Designing a minibinder against an HK97 gp10 family phage protein

The target is an HK97 gp10 family phage protein from Negativicutes, or possibly one domain of it. Its site spans several helices, a beta strand and adjoining loops.

Target sequence: MGMHFGGFDAFDERLAKIEEQGARKMNQFVAQEAEVIRGKVQNNTPVRKVNGGRLKGGWKRSRAVQGKAVVYNNVEYAAHVEYGHRTRGGKGFVKGSKMLHRGMLQAEKTFRDDADTIIKAVLDE

Starting binder: MSEEEKFEERLKKLLKKLAEQVEIEFNGNGPAGGEEAKLIEEVKERFKEEAIEVLEKRLEELKEEVKKEEKK

Here is the predicted structure of the unmutated complex.
């Protein structure tokens, strides 16, 4: 006697339910992970005396749609702060903050546990 | 192929499809760094791999739960 799942039609119904709710749960997961990344990057972003936190406050997240969300910053000098740049006058080099790089690595540390939670929620509903 | 194996195959295919739809992207002004693009792609691939691993582990747990109930 093999494993019984209450008949074939019952399993088809469960699979349909998982597919329907799974897309919603995966959007929740993407929004959650995108916000973790945005927060970590924001925390890593330096605040300059002149700018008063414009760069730090510029990290944004799109709405999660069809399993996709975007973390972005439209402040025109964000890349120079991330990667580094030459000083005014050209005499030296300012080492990059790598706030985005470090933020992504920090968010990665909780990614597996968060994925486990959402997958369990999809399968248990 | 048993009905259990057919169910497992369909469930794996469904969840793999769902995991493949998950995307996280980063945009910024200025020159895009190749290093950031690589990191983004690595995170996407790692998510897919980890979701599949978690799925397979959870599926095995469900199979054991059903076996335990059948003994009662």
């Amino acid at each position: 006697m093999g494993m019984h799942f209450g008949g074939f039609d019952a399993f088809d119904e469960r699979l349909a339910k998982i597919e329907e709710q799974g897309a919603r749960k995966m959007n929740q997961f993407v929004a959650q992970e995108a916000e973790v990344i945005r927060g970590k990057v924001q925390n890593n972003t330096p605040v300059r005396k002149v700018n008063g936190g414009r760069l730090k406050g510029g990290w944004k997240r799109s709405r999660a749609v069809q399993g996709k969300a975007v973390v972005y910053n439209n402040v025109e000098y964000a890349a120079h702060v991330e990667y580094g740049h030459r000083t005014r006058g050209g005499k030296g080099f300012v080492k990059g903050s790598k706030m985005l790089h470090r933020g992504m690595l920090q968010a990665e540390k909780t990614f597996r546990d968060d994925a486990d939670t959402i997958i369990k929620a999809v399968l248990d509903e | 192929m048993s009905e259990e194996e057919k169910f497992e195959e369909r469930l794996k295919k469904l969840l793999k499809k769902l995991a493949e739809q998950v995307e996280i992207e980063f945009n910024g002004n200025g020159p895009a760094g190749g290093e950031e693009a690589k990191l983004i792609e690595e995170v996407k691939e790692r998510f897919k791999e980890e979701a599949i691993e978690v799925l397979e582990k959870r599926l095995e747990e469900l199979k054991e739960e059903v076996k335990k109930e059948e003994k009662k």

All structures and binding outcomes here are computed, and none has been measured. Each trial modifies the best design so far, called the reference. Residues belong to the binder unless marked as the target's. The 72-residue starting design has no reliably predicted binding pose.

Trial 1 makes V22E and N29K in loops and L39Y in helix 2, with no known contacts to go on. This form is predicted to perform on a par with the reference. The pose remains uncertain, and the changes are dropped.

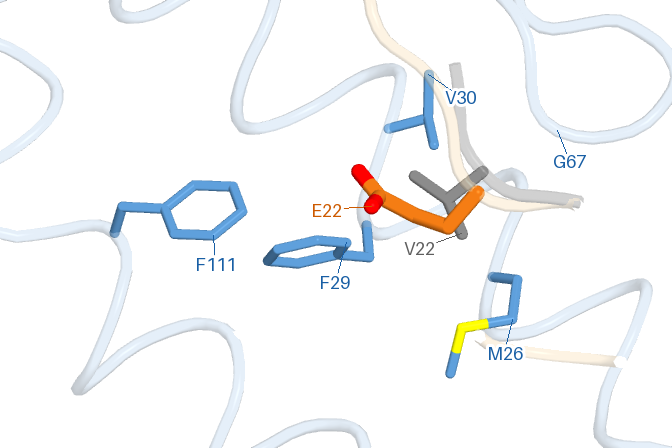
V22E near target M26, F29 and V30, with the old side chain gray, the new one orange and target residues blue. Only one of the repeated predictions is pictured each time, with dashes for its possible hydrogen bonds; the text goes by what most predictions agree on, which may be fewer bonds.

Trial 2 makes L18Q in helix 1 and F26K in the strand, neither with established contacts. The variant is predicted to bind less avidly and is discarded. Both replace hydrophobic side chains with polar ones, but without a dependable pose the cause is unclear.

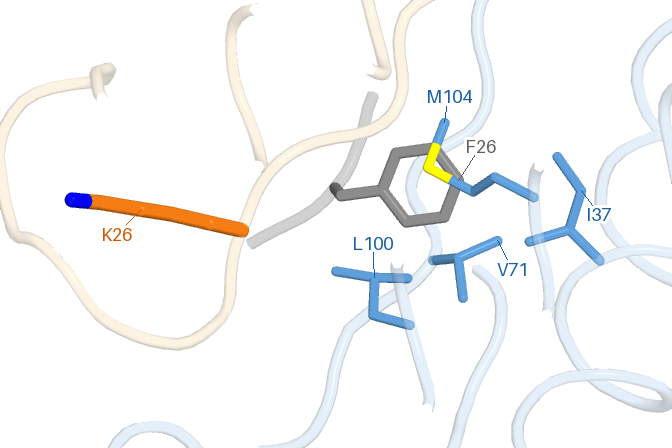
F26K with target I37, V71, L100 and M104.

Trial 3 makes F7L in helix 1, again without known contacts. Predicted binding remains comparable. The smaller hydrophobe leaves the pose unresolved, and F7 stays.

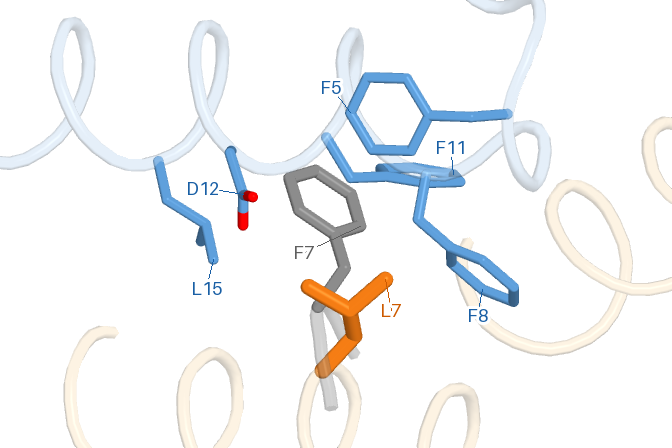
F7L with target F8, F11 and L15.

Trial 4 replaces glutamates with no established partners: E3R in helix 1, E23N in the strand and E50T in helix 2. Together they help predicted binding greatly, and this becomes the reference. A credible pose emerges, with R3 against target F8 and salt-bridged to target D9. N23 makes a backbone hydrogen bond to target G67 and rests on target K68, while T50 meets target F111 and R112. Shedding negative charge may suit the acidic patch around target D9, though no single change can be credited.

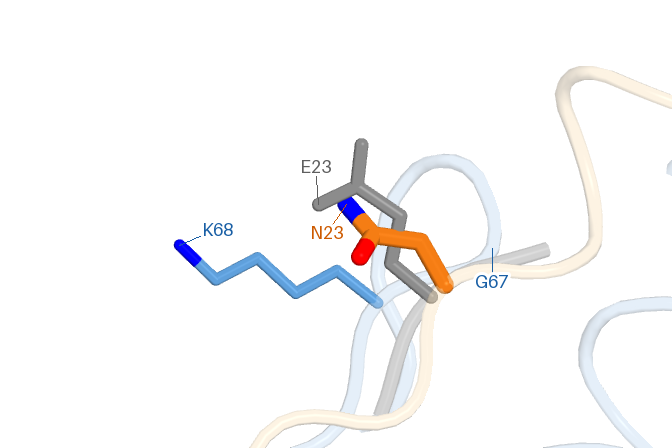
E23N with target G67 and K68.

Trial 5 makes F26M and K63F. F26 lies against target I37, V71, L100 and M104, while K63 in helix 2 has no persistent partner. The takeaway is that predicted binding improves, and both are kept. M26 holds the same hydrophobic patch, F63 grazes target F8, and E70 gains a hydrogen bond to the backbone of target G7. Flexible methionine may fit the patch better, but its effect is not isolated.

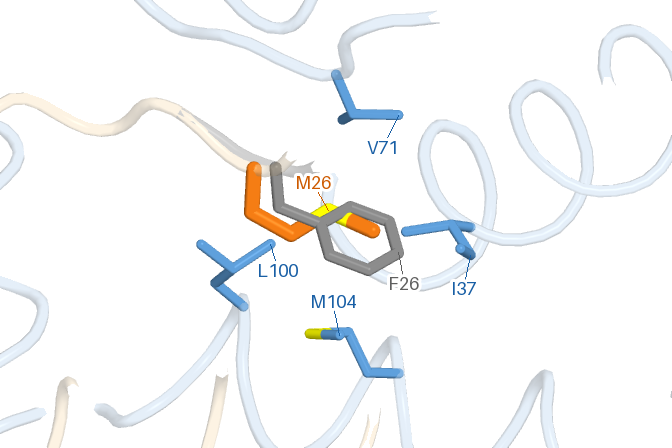
F26M with target I37, V71, L100 and M104.

Trial 6 makes K17E in helix 1 and V43Y in helix 2. K17 brushes target E19, and V43 sits on target M104. This form is predicted to perform far worse and is dropped. E17 loses touch, Y43 still meets target M104, and R3, E4 and F7 lose contacts at target F8 and D9. Charge repulsion or the bulky tyrosine may shift the binder.

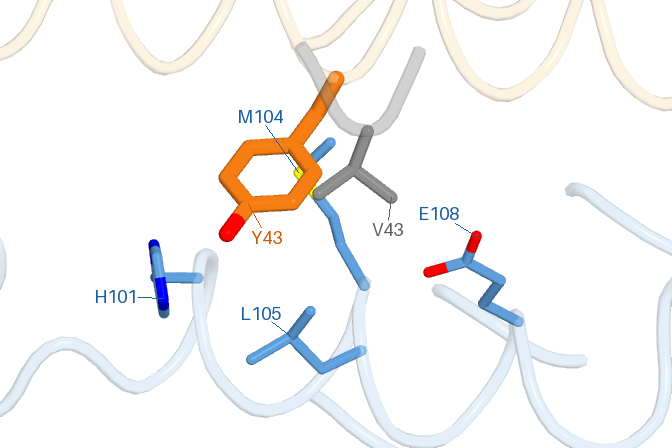
V43Y with target H101, M104, L105 and E108.

Trial 7 makes E36Y, L62D and E70F in helix 2. E36 touches target Y83 and salt-bridges target K98, though it lies near the like-charged target E82. L62 contacts target F11, and E70 hydrogen-bonds to the backbone of target G7 and F8. The variant is expected to bind far less avidly and is discarded. No reliable pose survives. Aspartate beside an aromatic ring is a plausible culprit, as is losing the glutamates' polar interactions.

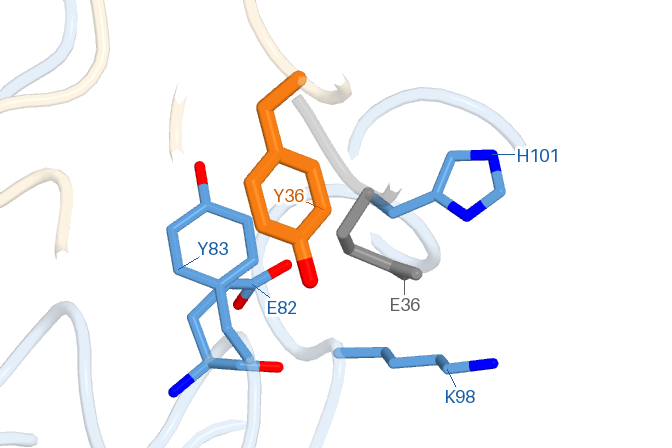
E36Y laid onto the earlier design's pose, with target E82, Y83 and K98.

Trial 8 makes F7Y, L59Y and E70K. F7 nestles against target F8, F11 and L15, L59 in helix 2 meets target L123, and E70 hydrogen-bonds to the backbone at target G7 and F8. Predicted binding deteriorates, so the reference stands. Y7 hydrogen-bonds to target D12 but leaves target F11 and L15, Y59 only skims target L123, and K70 loses the backbone bonds. The new hydrogen bond probably cannot repay these losses.

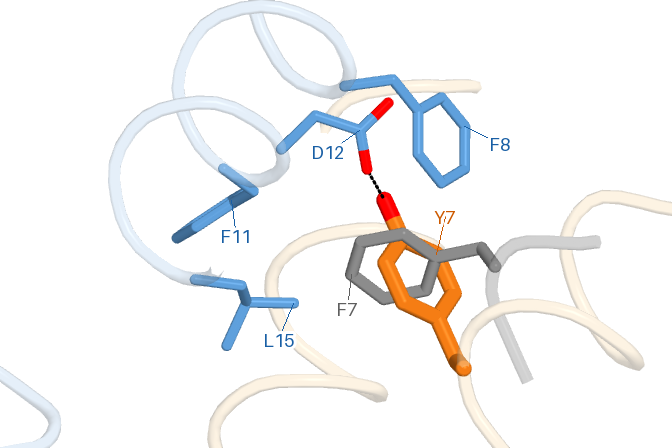
F7Y with target F8, F11, D12 and L15.

Trial 9 makes V54A and L59A in helix 2. V54 touches target A115, D116 and I119, and L59 touches target L123. The pair neither helps nor hurts predicted binding and is not kept. A54 retains only target A115, A59 hardly reaches target L123, and R58 switches its salt bridge from target D116 to D124. These side chains seem to have slack, or the rearrangement compensates.

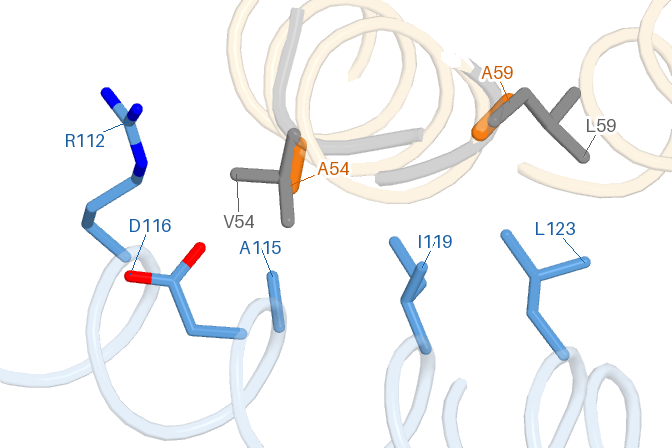
V54A and L59A with target A115, D116, I119 and L123.

Trial 10 makes E4K in helix 1 and A37T in helix 2. E4 leans on target F8, and A37 grazes target Y83. Here predicted binding deteriorates, and both are dropped. T37 gains nothing, K4 loses contact, and R3 loses its salt bridge to target D9. The charge reversal may unsettle this end of helix 1.

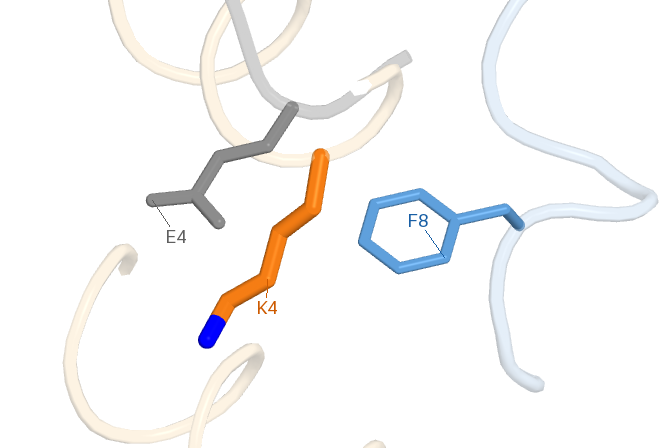
E4K with target F8.

Trial 11 makes A37I and L62V, where A37 brushes target Y83 and L62 contacts target F11. This form is predicted to perform worse and is set aside. I37 sits more fully on target Y83 and V62 meets target F11 and L123, but N27 loses its backbone bond to target N73. The contacts give no clear explanation, though beta-branched residues are generally less comfortable in helices.

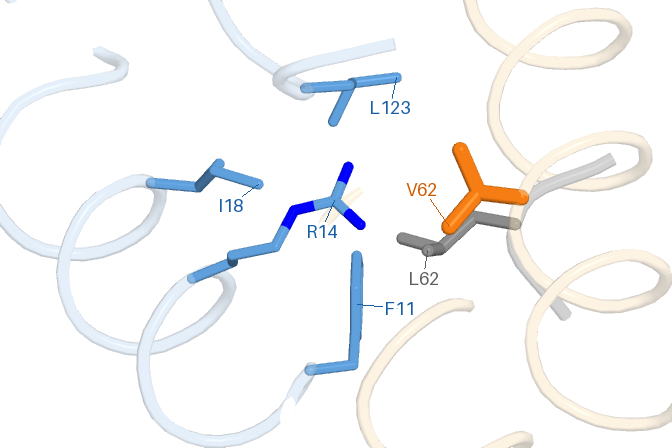
L62V with target F11, I18 and L123.

Trial 12 makes R10Y and L14M in helix 1 and E69N in helix 2. R10 salt-bridges target D12 and E19, L14 lies on target I18 and E19, and E69 skims target G7. The variant is predicted to bind less avidly and is not kept. Y10 touches target E19 without the salt bridges, while M14 and N69 have no lasting contact. Losing a positive charge beside acidic residues probably contributes.

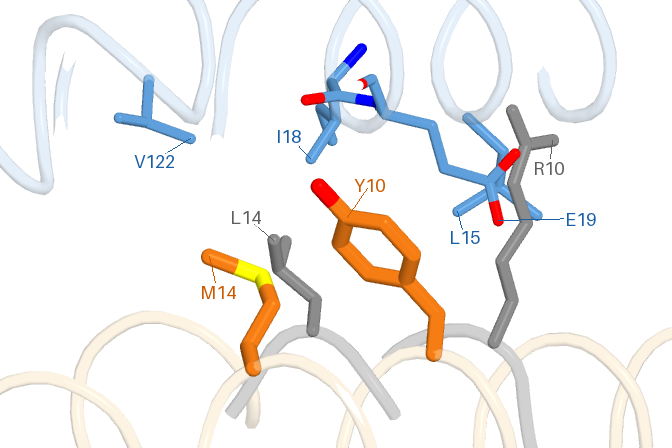
R10Y and L14M with target L15, I18 and E19, the old binder laid onto the new pose.

Trial 13 makes L11K in helix 1 and R46K in helix 2. L11 lightly touches target L15, and R46 salt-bridges target E108. Predicted binding deteriorates, and both are discarded. K46 preserves the bridge, but K11 makes no stable contact, and R3, E4 and F7 lose contacts at target F8 and D9. A charge at position 11 may disturb how helix 1 sits.

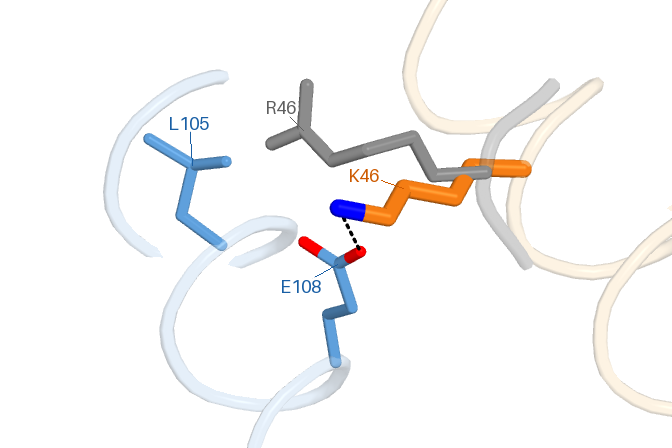
R46K with target L105 and E108.

Trial 14 makes L55F alone, in helix 2, where leucine touches target I119. It helps predicted binding and joins the reference. F55 reaches target M26, A115, I118 and I119, suggesting that the ring fills hydrophobic space the leucine leaves empty.

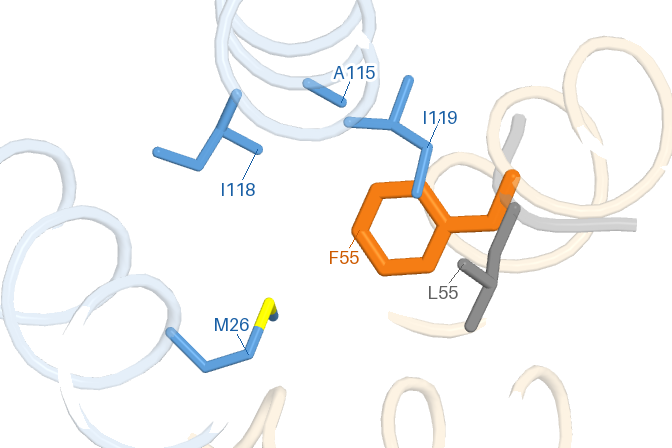
L55F with target M26, A115, I118 and I119.

Trial 15 makes N29P in the loop after the strand, where asparagine grazes target N73, N74, V75 and A79. Predicted binding holds steady, and N29 stays. P29 settles on target A78 and A79, apparently trading light contacts for others of similar worth.

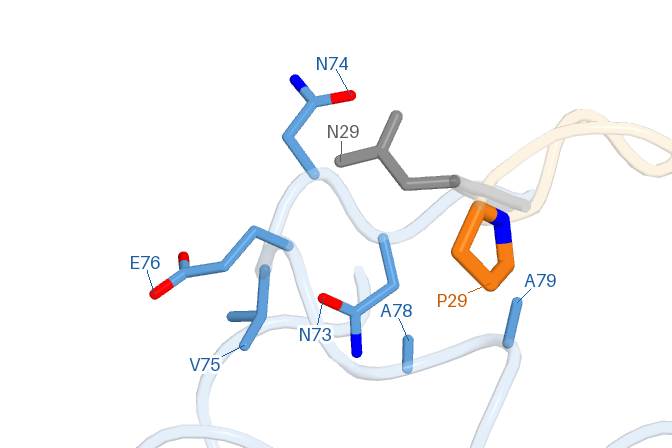
N29P with target N73, N74, V75, A78 and A79.

Trial 16 makes G28L in the strand, where glycine just brushes target N73. This form is predicted to perform better and becomes the reference. L28 fits among target W59, A79, E82, Y83 and L100, N29 gains a backbone bond to target N73, and P31 meets target H80. Leucine probably fills a vacant pocket and steadies the following loop.

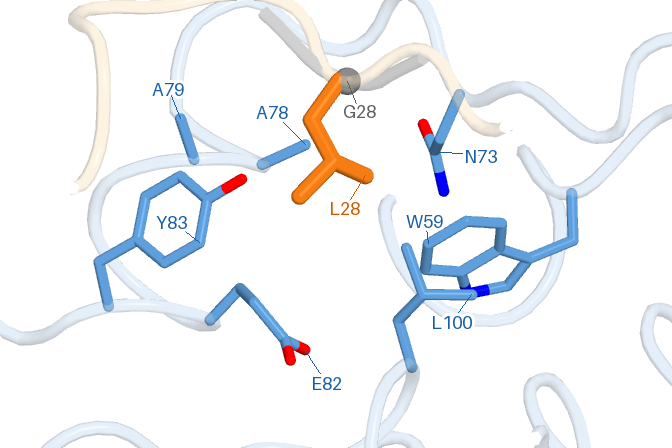
G28L with target W59, A79, E82, Y83 and L100.

Trial 17 restores starting residues with R3E, L28G and F55L. R3 salt-bridges target D9, L28 occupies the pocket at target W59, and F55 spans target M26 to I119. The variant is expected to bind far less avidly and is dropped. E3 loses the bridge, G28 vacates the pocket, and L55 keeps only target I119. This agrees with trials 14 and 16, though the share due to position 3 is unknown.

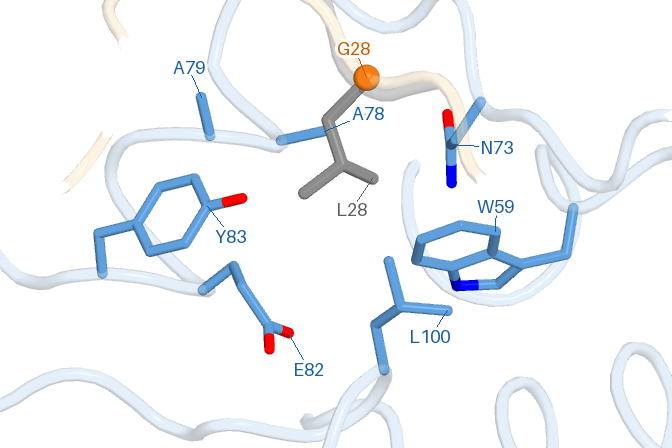
L28G with target W59, A79, E82, Y83 and L100.

Trial 18 makes K44Q in helix 2, where lysine skims target M104. Predicted binding remains comparable, and K44 stays. Q44 touches just as lightly, so the position looks peripheral.

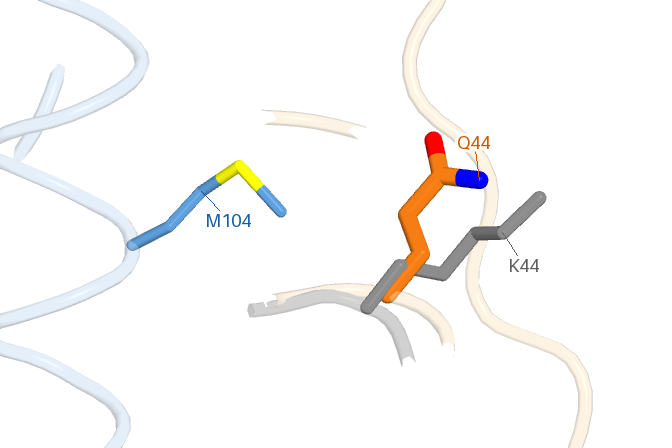
K44Q with target M104.

The best design is the one from trial 16, carrying E3R, E23N, F26M, G28L, E50T, L55F and K63F. It has a confidently modelled interface and is predicted to bind far better than the start.

Final binder: MSREEKFEERLKKLLKKLAEQVNIEMNLNGPAGGEEAKLIEEVKERFKETAIEVFEKRLEELFEEVKKEEKK

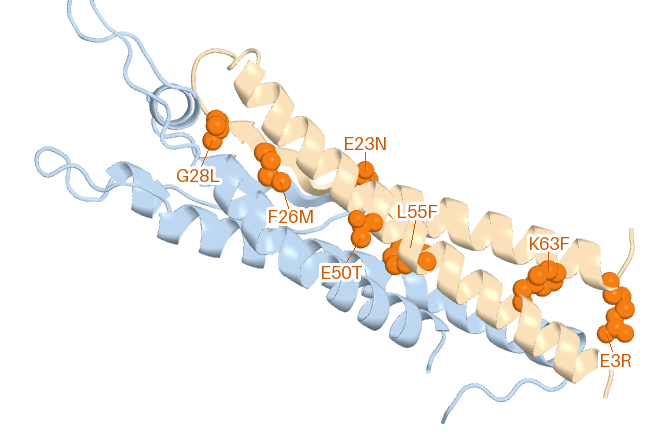
The final complex, target pale blue and binder pale orange, with side chains that differ from the start as orange spheres.

The predictions favor a binder whose strand, residues 23 to 27, pairs backbone to backbone with target G67 to N73, with hydrophobic side chains anchoring the interface. The clearest evidence supports leucine at 28 for the target W59 pocket and phenylalanine at 55 against target M26, I118 and I119. Methionine at 26, I40 and F47 cover the patch around target M104, while F7, L11 and L62 gather on target F11.

Around these, the predictions favor R3 and R10 facing target D9 and D12, a positive residue at 46 facing target E108, and glutamate at 70 by the target F8 backbone. Positions 29, 44, 54 and 59 look more tolerant. Avoid shrinking 28 or 55. On the weaker evidence of combined changes, also avoid charges at 11, 26 or 62, a bulky ring at 43, and giving up the salt bridges of helix 1.